Side-chain choices for a nanobody against a DUF2171 protein

The target is a DUF2171 domain-containing protein from Gammaproteobacteria, possibly a single domain of it: MNYIDGQTAMVGDEVLIDGRHKGIVVACIDSGQYTAQYPQSEWAYLVEGTLIDTDFGGLIHYKNSANESIALVKRGVNL

The starting binder is a nanobody (VHH): QVQLQESGGGLVQPGGSLRLSCAASGFTISNYSMYWVRQAPGEGREWVSVINWRNGRTYYADSVKGRFTIARDNVKNTLYLLMDSLKSDDTAVYYCAADRAVIVDGTNFAHWGQGTQVTVSS

The predicted pose of the binder on its target:
């Protein structure tokens, strides 16, 4: 998944969804980036896209073709 | 050992009502977003409704809004779909589904039931 500015999503990224809601990227299924909390064995069934832990709806999976505007605010530190 | 089992489907006349049930085992539904999805013969899967586990908000497809109500009973670990004012277009197999995530623009959920047939016919 790419952000609206064209940068590729990475685990740990802080993002802004539709200009108003905060989220943290917790898995990038397209690029095979997972964490111990969000492992490949539990989440790869989604095939594509990105898992974002949001302040408004909890854990949300966005496809690459999602209508929502997702913008990078800050790269996170790898854990 | 995660299982979802739908029940309550059947044949009903247009304008009638049905209540579908989805009994869950192997997990606690209060920790999952719970979905109803339907599939008519020869059609793709159509998302019908969801209840978000974190905030309890409910959402409906435009085709069922105002006629269908999603509800859950966390004590019985059971999801419901209350269907009123049924139309022939509502004829489908109805599936219960569950995911820890809210799935935007898709029906690729972690756990699925077997489905229950609803037929609306005069």
């Amino acid at each position: 998944m790419n952000y609206i500015d064209g940068q590729t999503a990475m685990v740990g990224d802080e993002v802004l969804i539709d200009g108003r809601h905060k989220g943290i990227v917790v898995a990038c299924i397209d690029s095979g980036q997972y964490t111990a909390q969000y492992p490949q064995s539990e989440w790869a069934y989604l095939v594509e896209g990105t898992l974002i832990d949001t302040d408004f709806g909890g854990l949300i999976h966005y496809k690459n073709s999602a209508n929502e505007s997702i913008a990078l605010v800050k790269r996170g530190v790898n854990l | 050992q995660v299982q979802l089992q739908e029940s309550g489907g059947g044949l009903v006349q247009p304008g009638g009502s049905l209540r579908l049930s989805c009994a869950a085992s192997g997990f606690t539904i209060s920790n999952y977003s719970m979905y109803w999805v339907r599939q008519a013969p020869g059609e793709g899967r159509e998302w019908v409704s969801v209840i978000n586990w974190r905030n309890g908000r409910t959402y409906y497809a435009d085709s069922v809004k105002g006629r269908f109500t999603i509800a859950r009973d966390n004590v019985k670990n059971t999801l419901y779909l209350l269907m009123d004012s049924l139309k022939s277009d509502d004829t489908a197999v109805y599936y219960c589904a569950a995911d820890r995530a809210v799935i935007v623009d898709g029906t690729n959920f972690a756990h699925w039931g077997q489905g229950t047939q609803v037929t609306v016919s005069s």

The site includes a helical stretch of the target carrying Glu42, Trp43, Tyr45 and Leu46, and a strand from Leu59 to Tyr62 with a loop at each end. The binder's CDR3 loop pairs with that strand through the backbone of Val102 and Val104, while its Asp99, Arg100 and Ala101 meet the helical stretch. In CDR2, Arg54 and Asn55 reach target residues 54 to 58. Numbering is sequential along each chain and follows no antibody scheme.

All structures and effects described here come from computational prediction, and none has been confirmed by experiment. Each variant is compared with the parent sequence, meaning the best design up to that point, and every mutation is in the binder.

1. Asn108Phe, in CDR3, is predicted to be harmful. The asparagine forms a hydrogen bond to the backbone of target Tyr45, which a phenyl ring cannot do. Losing that bond or adding bulk may be responsible, but the variant cannot be placed reliably on the target, so its contacts are unknown.

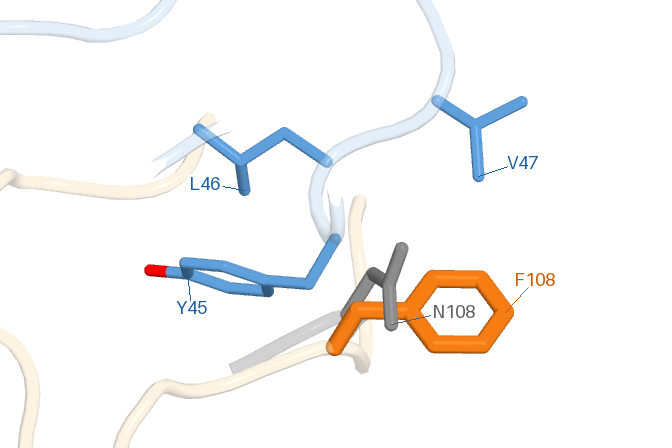
Asn108Phe beside target Tyr45, Leu46 and Val47, with the old side chain gray, the new one orange and the target's residues blue. Each close-up shows one of several predicted models, with close polar atoms joined by dashes; the text follows the consensus of the predictions, so the two can differ.

2. Val102Ala with Gly106Ala, both in CDR3, is a harmful pair in the prediction. Val102 rests against target Ile60, while Gly106 only grazes target Lys63. Alanine would shrink the hydrophobic contact at 102 and restrict the backbone at 106. No dependable complex emerges, and the two effects cannot be separated.

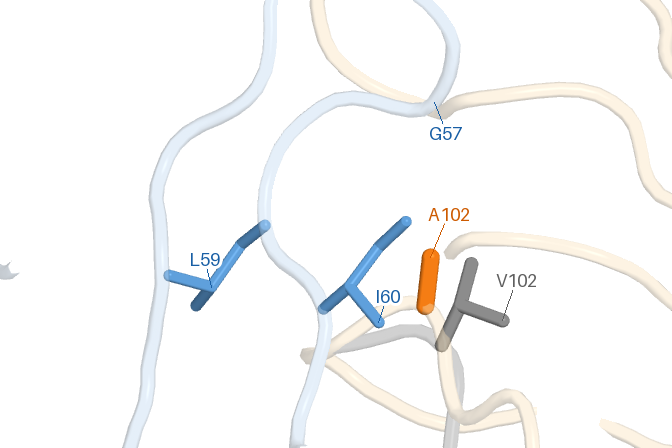
Val102Ala near target Gly57, Leu59 and Ile60.

3. Val104His is predicted to do harm. The valine lies against target Tyr62, and its backbone bonds to that of target His61. The variant's placement is uncertain, but a larger, more polar ring plausibly suits this strand pairing less well than a β-branched hydrophobic side chain.

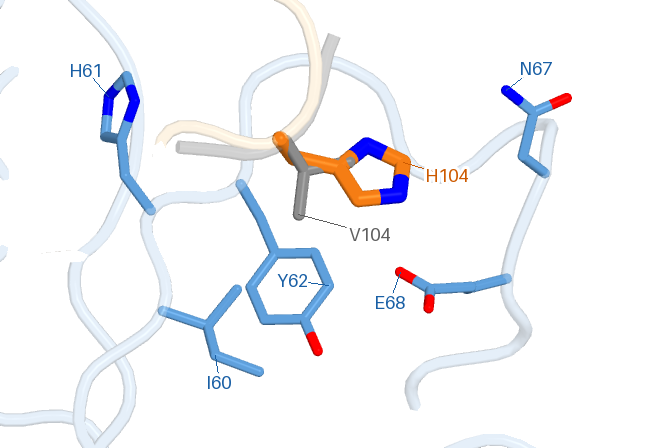
Val104His with target Ile60, His61, Tyr62 and Glu68.

4. Ile103Leu and Phe109Met, made together in CDR3, are computed to be harmful. Ile103 leans on target His61, and Phe109 has only marginal contact with target Tyr45. Both replacements remain hydrophobic, so shape may matter here, although neither can be singled out and there is no trustworthy structure to inspect.

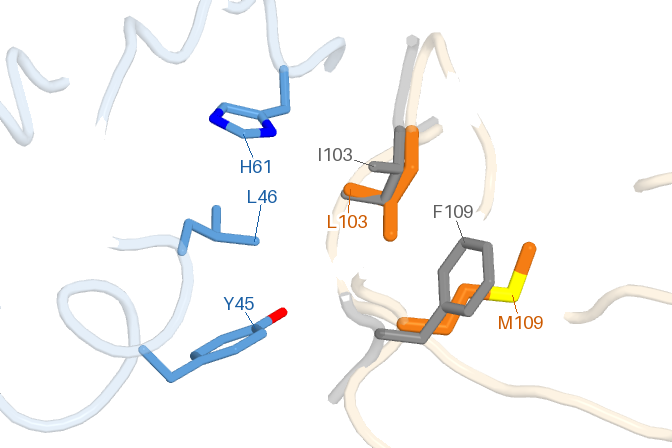
Ile103Leu and Phe109Met with target Tyr45, Leu46 and His61.

5. Val102Thr is predicted to be harmless, performing about as well as the parent sequence. Threonine keeps the backbone hydrogen bonds to target Leu59 and His61 but loses contact with Ile60. Meanwhile, binder Asn52 meets target Gly57 and binder Ile103 meets target Leu46, which may compensate. The mutation is not carried forward.

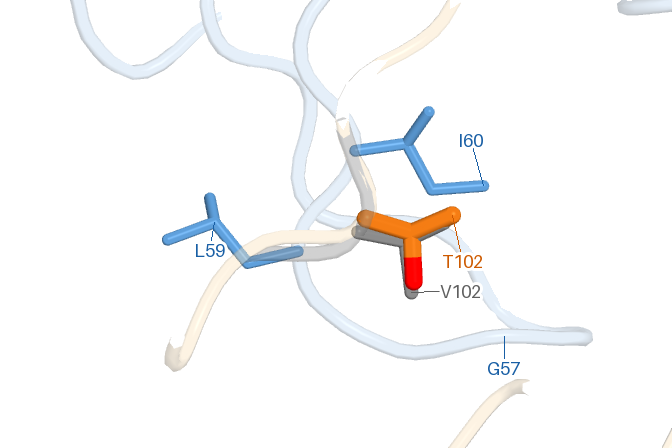
Val102Thr beside target Gly57, Leu59 and Ile60.

6. For Phe109Ser, the predicted effect is harmful. The phenylalanine merely brushes target Tyr45 and the variant has no reliable placement, so the contacts do not explain the result. One possibility is that the large ring supports the fold of CDR3 in a way that a small polar serine cannot.

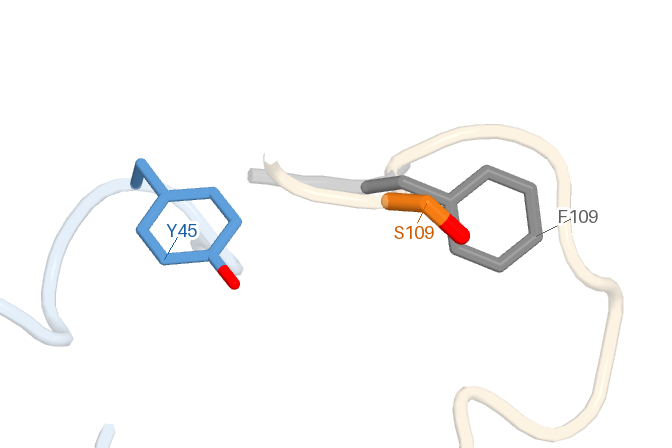
Phe109Ser next to target Tyr45.

7. Asp99Met combined with Asn108Leu is predicted to be very harmful. Asp99 hydrogen-bonds to target Tyr45, and Asn108 bonds to the backbone of the same residue. The variant's geometry is unresolved, but these hydrophobic replacements would remove the polar groups involved. This pair alone does not show how the cost is shared.

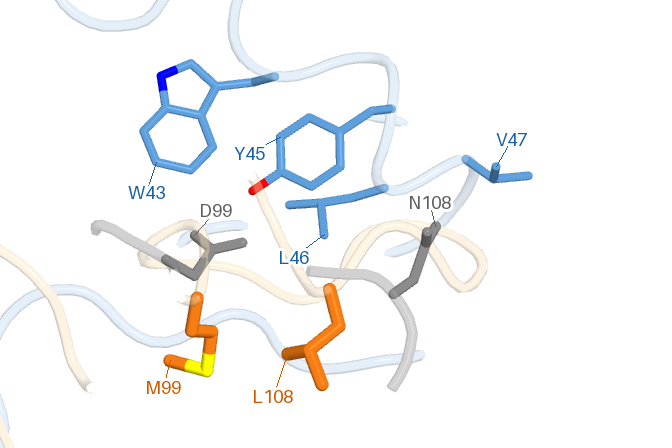
Asp99Met and Asn108Leu, laid onto the parent's pose, with target Trp43, Tyr45, Leu46 and Val47.

8. Asp99Ala comes out as harmful in the calculation. Alanine has no carboxylate to accept a hydrogen bond from target Tyr45, and no convincing complex is obtained. Since so small a residue is unlikely to crowd its neighbors, the missing polar interaction is the likelier cause.

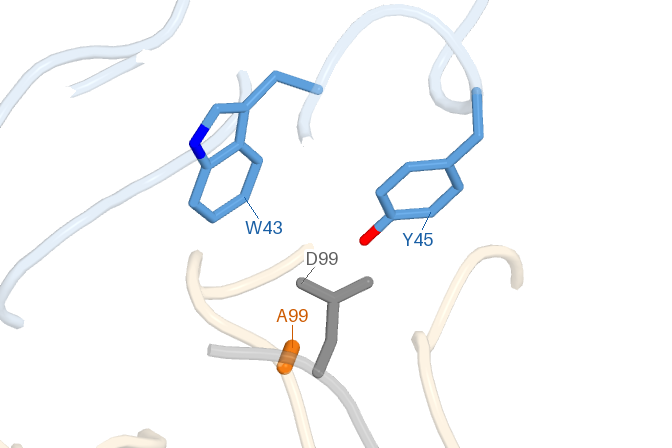
Asp99Ala beside target Trp43 and Tyr45.

9. Val104Ile is expected to be harmless, with essentially no change. Isoleucine preserves the backbone bond to target His61 and the contact with Tyr62, and it also reaches target Ile60. The position seems to tolerate a slightly larger β-branched residue without profiting from the added contact. The parent sequence keeps valine.

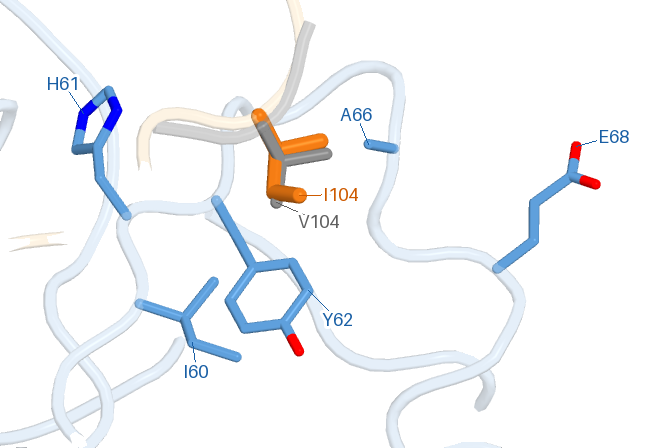
Val104Ile among target Ile60, His61, Tyr62, Ala66 and Glu68.

10. Together, Val102Ile and Ala110Pro are predicted to be harmful. In the parent, Val102 touches target Ile60 and Ala110, late in CDR3, touches target Tyr45. Proline could distort the loop backbone, or isoleucine could fit poorly beside the strand. With two mutations and an uncertain structure, the cause remains open.

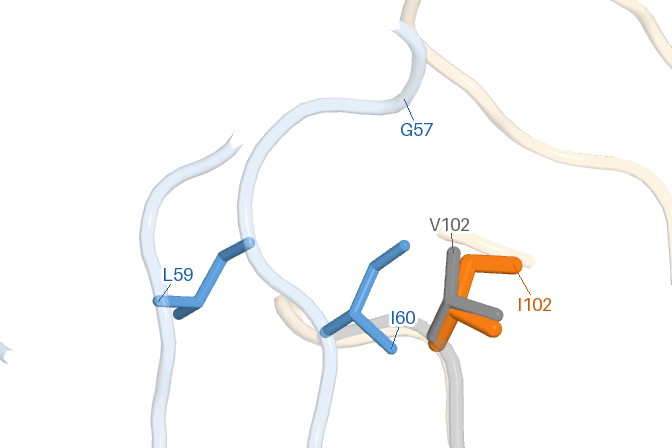
Val102Ile near target Gly57, Leu59 and Ile60.

11. Asp105Glu, in CDR3, is predicted to be helpful. Aspartate is linked to target Lys63 by a backbone hydrogen bond, whereas glutamate lies against Lys63 and hydrogen-bonds to target Ser65. The charge is unchanged, so the benefit probably comes from the extra methylene, which lets the side chain reach farther along this target loop. Glu105 enters the parent sequence.

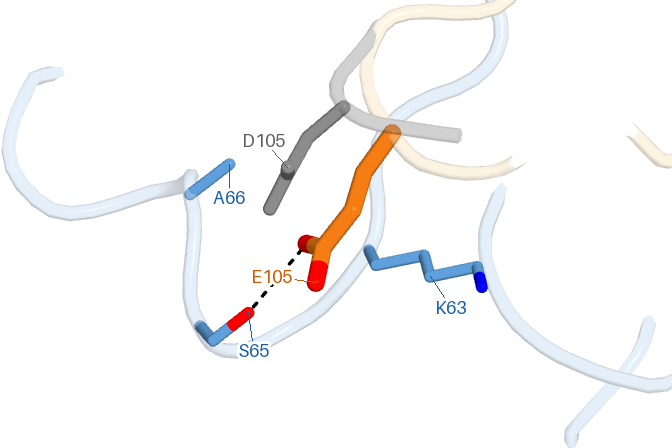
Asp105Glu with target Lys63, Ser65 and Ala66.

12. Arg54Lys in CDR2 and Val102Met in CDR3 are jointly helpful in the prediction. In the current parent, Arg54 contacts target Gly57 and Gly58, and lysine retains only Gly57. Met102 keeps the backbone bonds to target Leu59 and His61 and the contact with Ile60, while binder Ile103 gains target Leu46. A longer hydrophobic side chain at 102 may seat the loop better, but neither mutation can be credited alone. Both are carried forward.

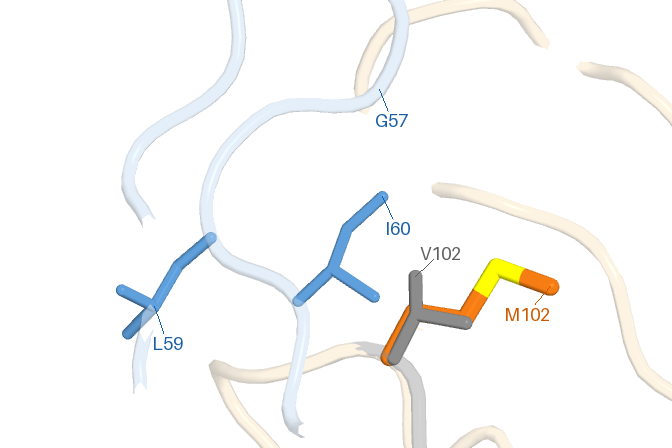
Val102Met beside target Gly57, Leu59 and Ile60.

13. Asp99Met on its own is computed to be very harmful. Methionine removes the carboxylate that bonds to target Tyr45, and the binder can no longer be positioned with confidence. As both alanine and methionine fare badly here, hydrophobic surface appears to be no substitute for that hydrogen bond. Asp99 stays.

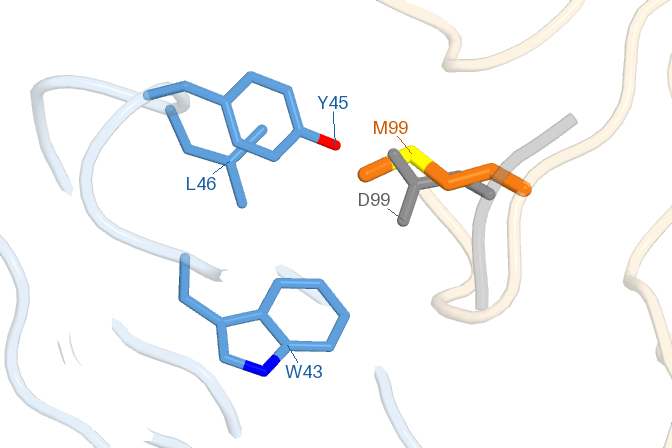
Asp99Met with target Trp43, Tyr45 and Leu46.

14. Arg100Asn is predicted to do severe harm. In the parent, arginine forms a salt bridge with target Glu42 and lies against Trp43. The variant gives no reliable structure, but a short, neutral asparagine cannot supply the charge and probably covers less of the indole ring. Either loss could matter, and arginine is retained.

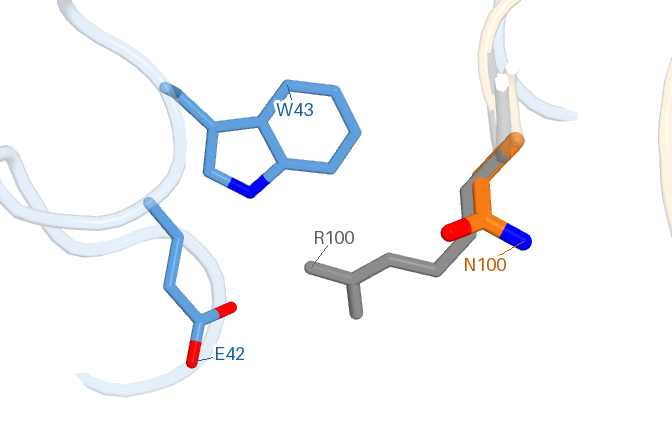
Arg100Asn next to target Glu42 and Trp43.

15. Met102Leu has a helpful predicted effect. Leucine maintains the same backbone bonds to target Leu59 and His61 and the contact with Ile60, and binder Lys54 now also touches target Gly58. The contacts change little, so the reason is uncertain, but leucine may fit Ile60 with less loss of flexibility than methionine. Leu102 joins the parent sequence.

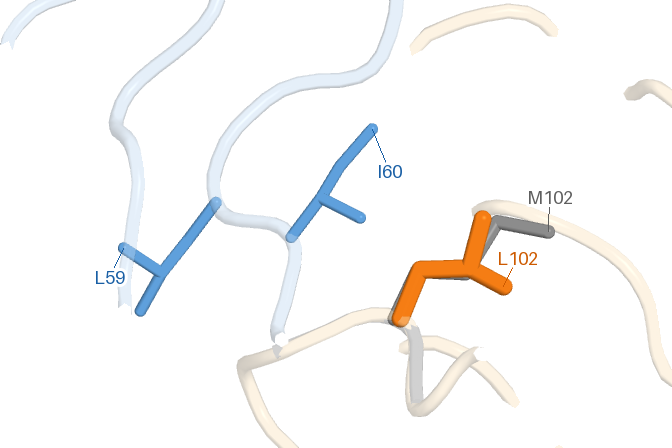
Met102Leu beside target Leu59 and Ile60.

16. Glu105Tyr is predicted to be strongly harmful. Glutamate rests on target Lys63 and hydrogen-bonds to Ser65. With tyrosine, there is a backbone hydrogen bond to Lys63 and only packing against Ser65, and binder Val104 loses its contact with target Tyr62. The bulky neutral ring may therefore both remove a polar interaction and disturb its neighbor.

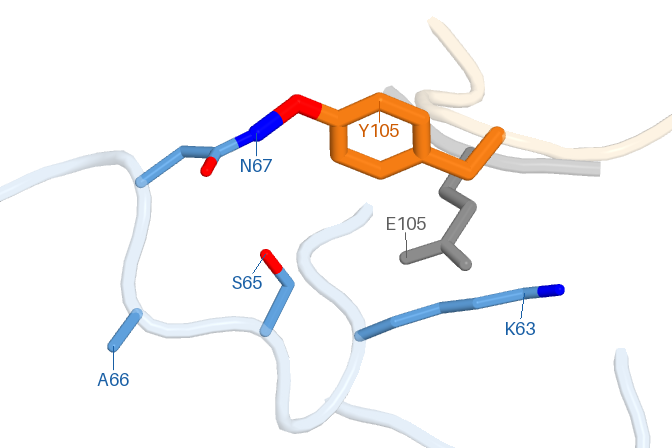
Glu105Tyr with target Lys63, Ser65, Ala66 and Asn67.

17. Glu105His is harmful in the prediction. Histidine still touches target Lys63 but lacks the hydrogen bond to Ser65, and a regained bond from binder Asn108 to the backbone of target Tyr45 does not make up the difference. Taken with aspartate and tyrosine, this suggests that the position favors a side chain able to bond to Ser65, perhaps aided by negative charge near Lys63. Glu105 remains.

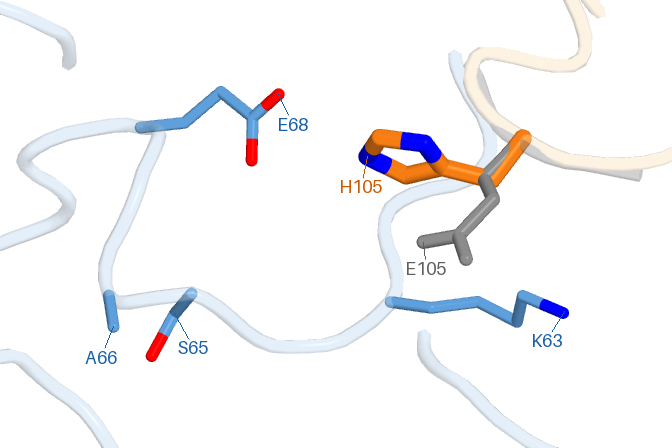
Glu105His with target Lys63, Ser65, Ala66 and Glu68.

The best design in the series is variant 15, which differs from the start by Arg54Lys, Val102Leu and Asp105Glu: QVQLQESGGGLVQPGGSLRLSCAASGFTISNYSMYWVRQAPGEGREWVSVINWKNGRTYYADSVKGRFTIARDNVKNTLYLLMDSLKSDDTAVYYCAADRALIVEGTNFAHWGQGTQVTVSS

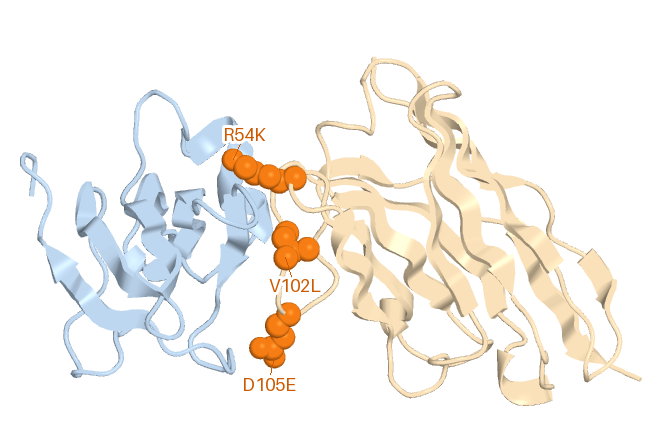
The whole final complex, with the target pale blue, the binder pale orange and the side chains that differ from the start as orange spheres.

This design is predicted to be far better than the start, with moderate confidence in its modelled interface. The predictions favor a CDR3 that pairs its backbone with the target strand at Leu59 and His61 and covers that region with aliphatic side chains. At binder position 102, against target Ile60, leucine gives the best design. Position 104 accepts valine or isoleucine against target Tyr62 and disfavors histidine. Binder Ala101 and Ile103 bridge the strand and the helical stretch, although neither is varied alone.

On either side, the predictions favor particular charged residues in the binder: Asp99 to bond to target Tyr45, Glu105 to reach target Ser65, and Arg100 against target Trp43. The salt bridge from Arg100 to target Glu42 is absent from the final model, so its importance is uncertain. In CDR2, Asn52, Lys54 and Asn55 meet the target loop from Phe56 to Gly58, though their individual contributions are untested.

The changes to avoid, on these predictions, are nonpolar residues at binder position 99, a short neutral one at 100, and aromatic rings at 105. Asn108 and Phe109 are also best kept, since the single mutation tried at each is predicted to be harmful even though neither is among the final design's main contacts.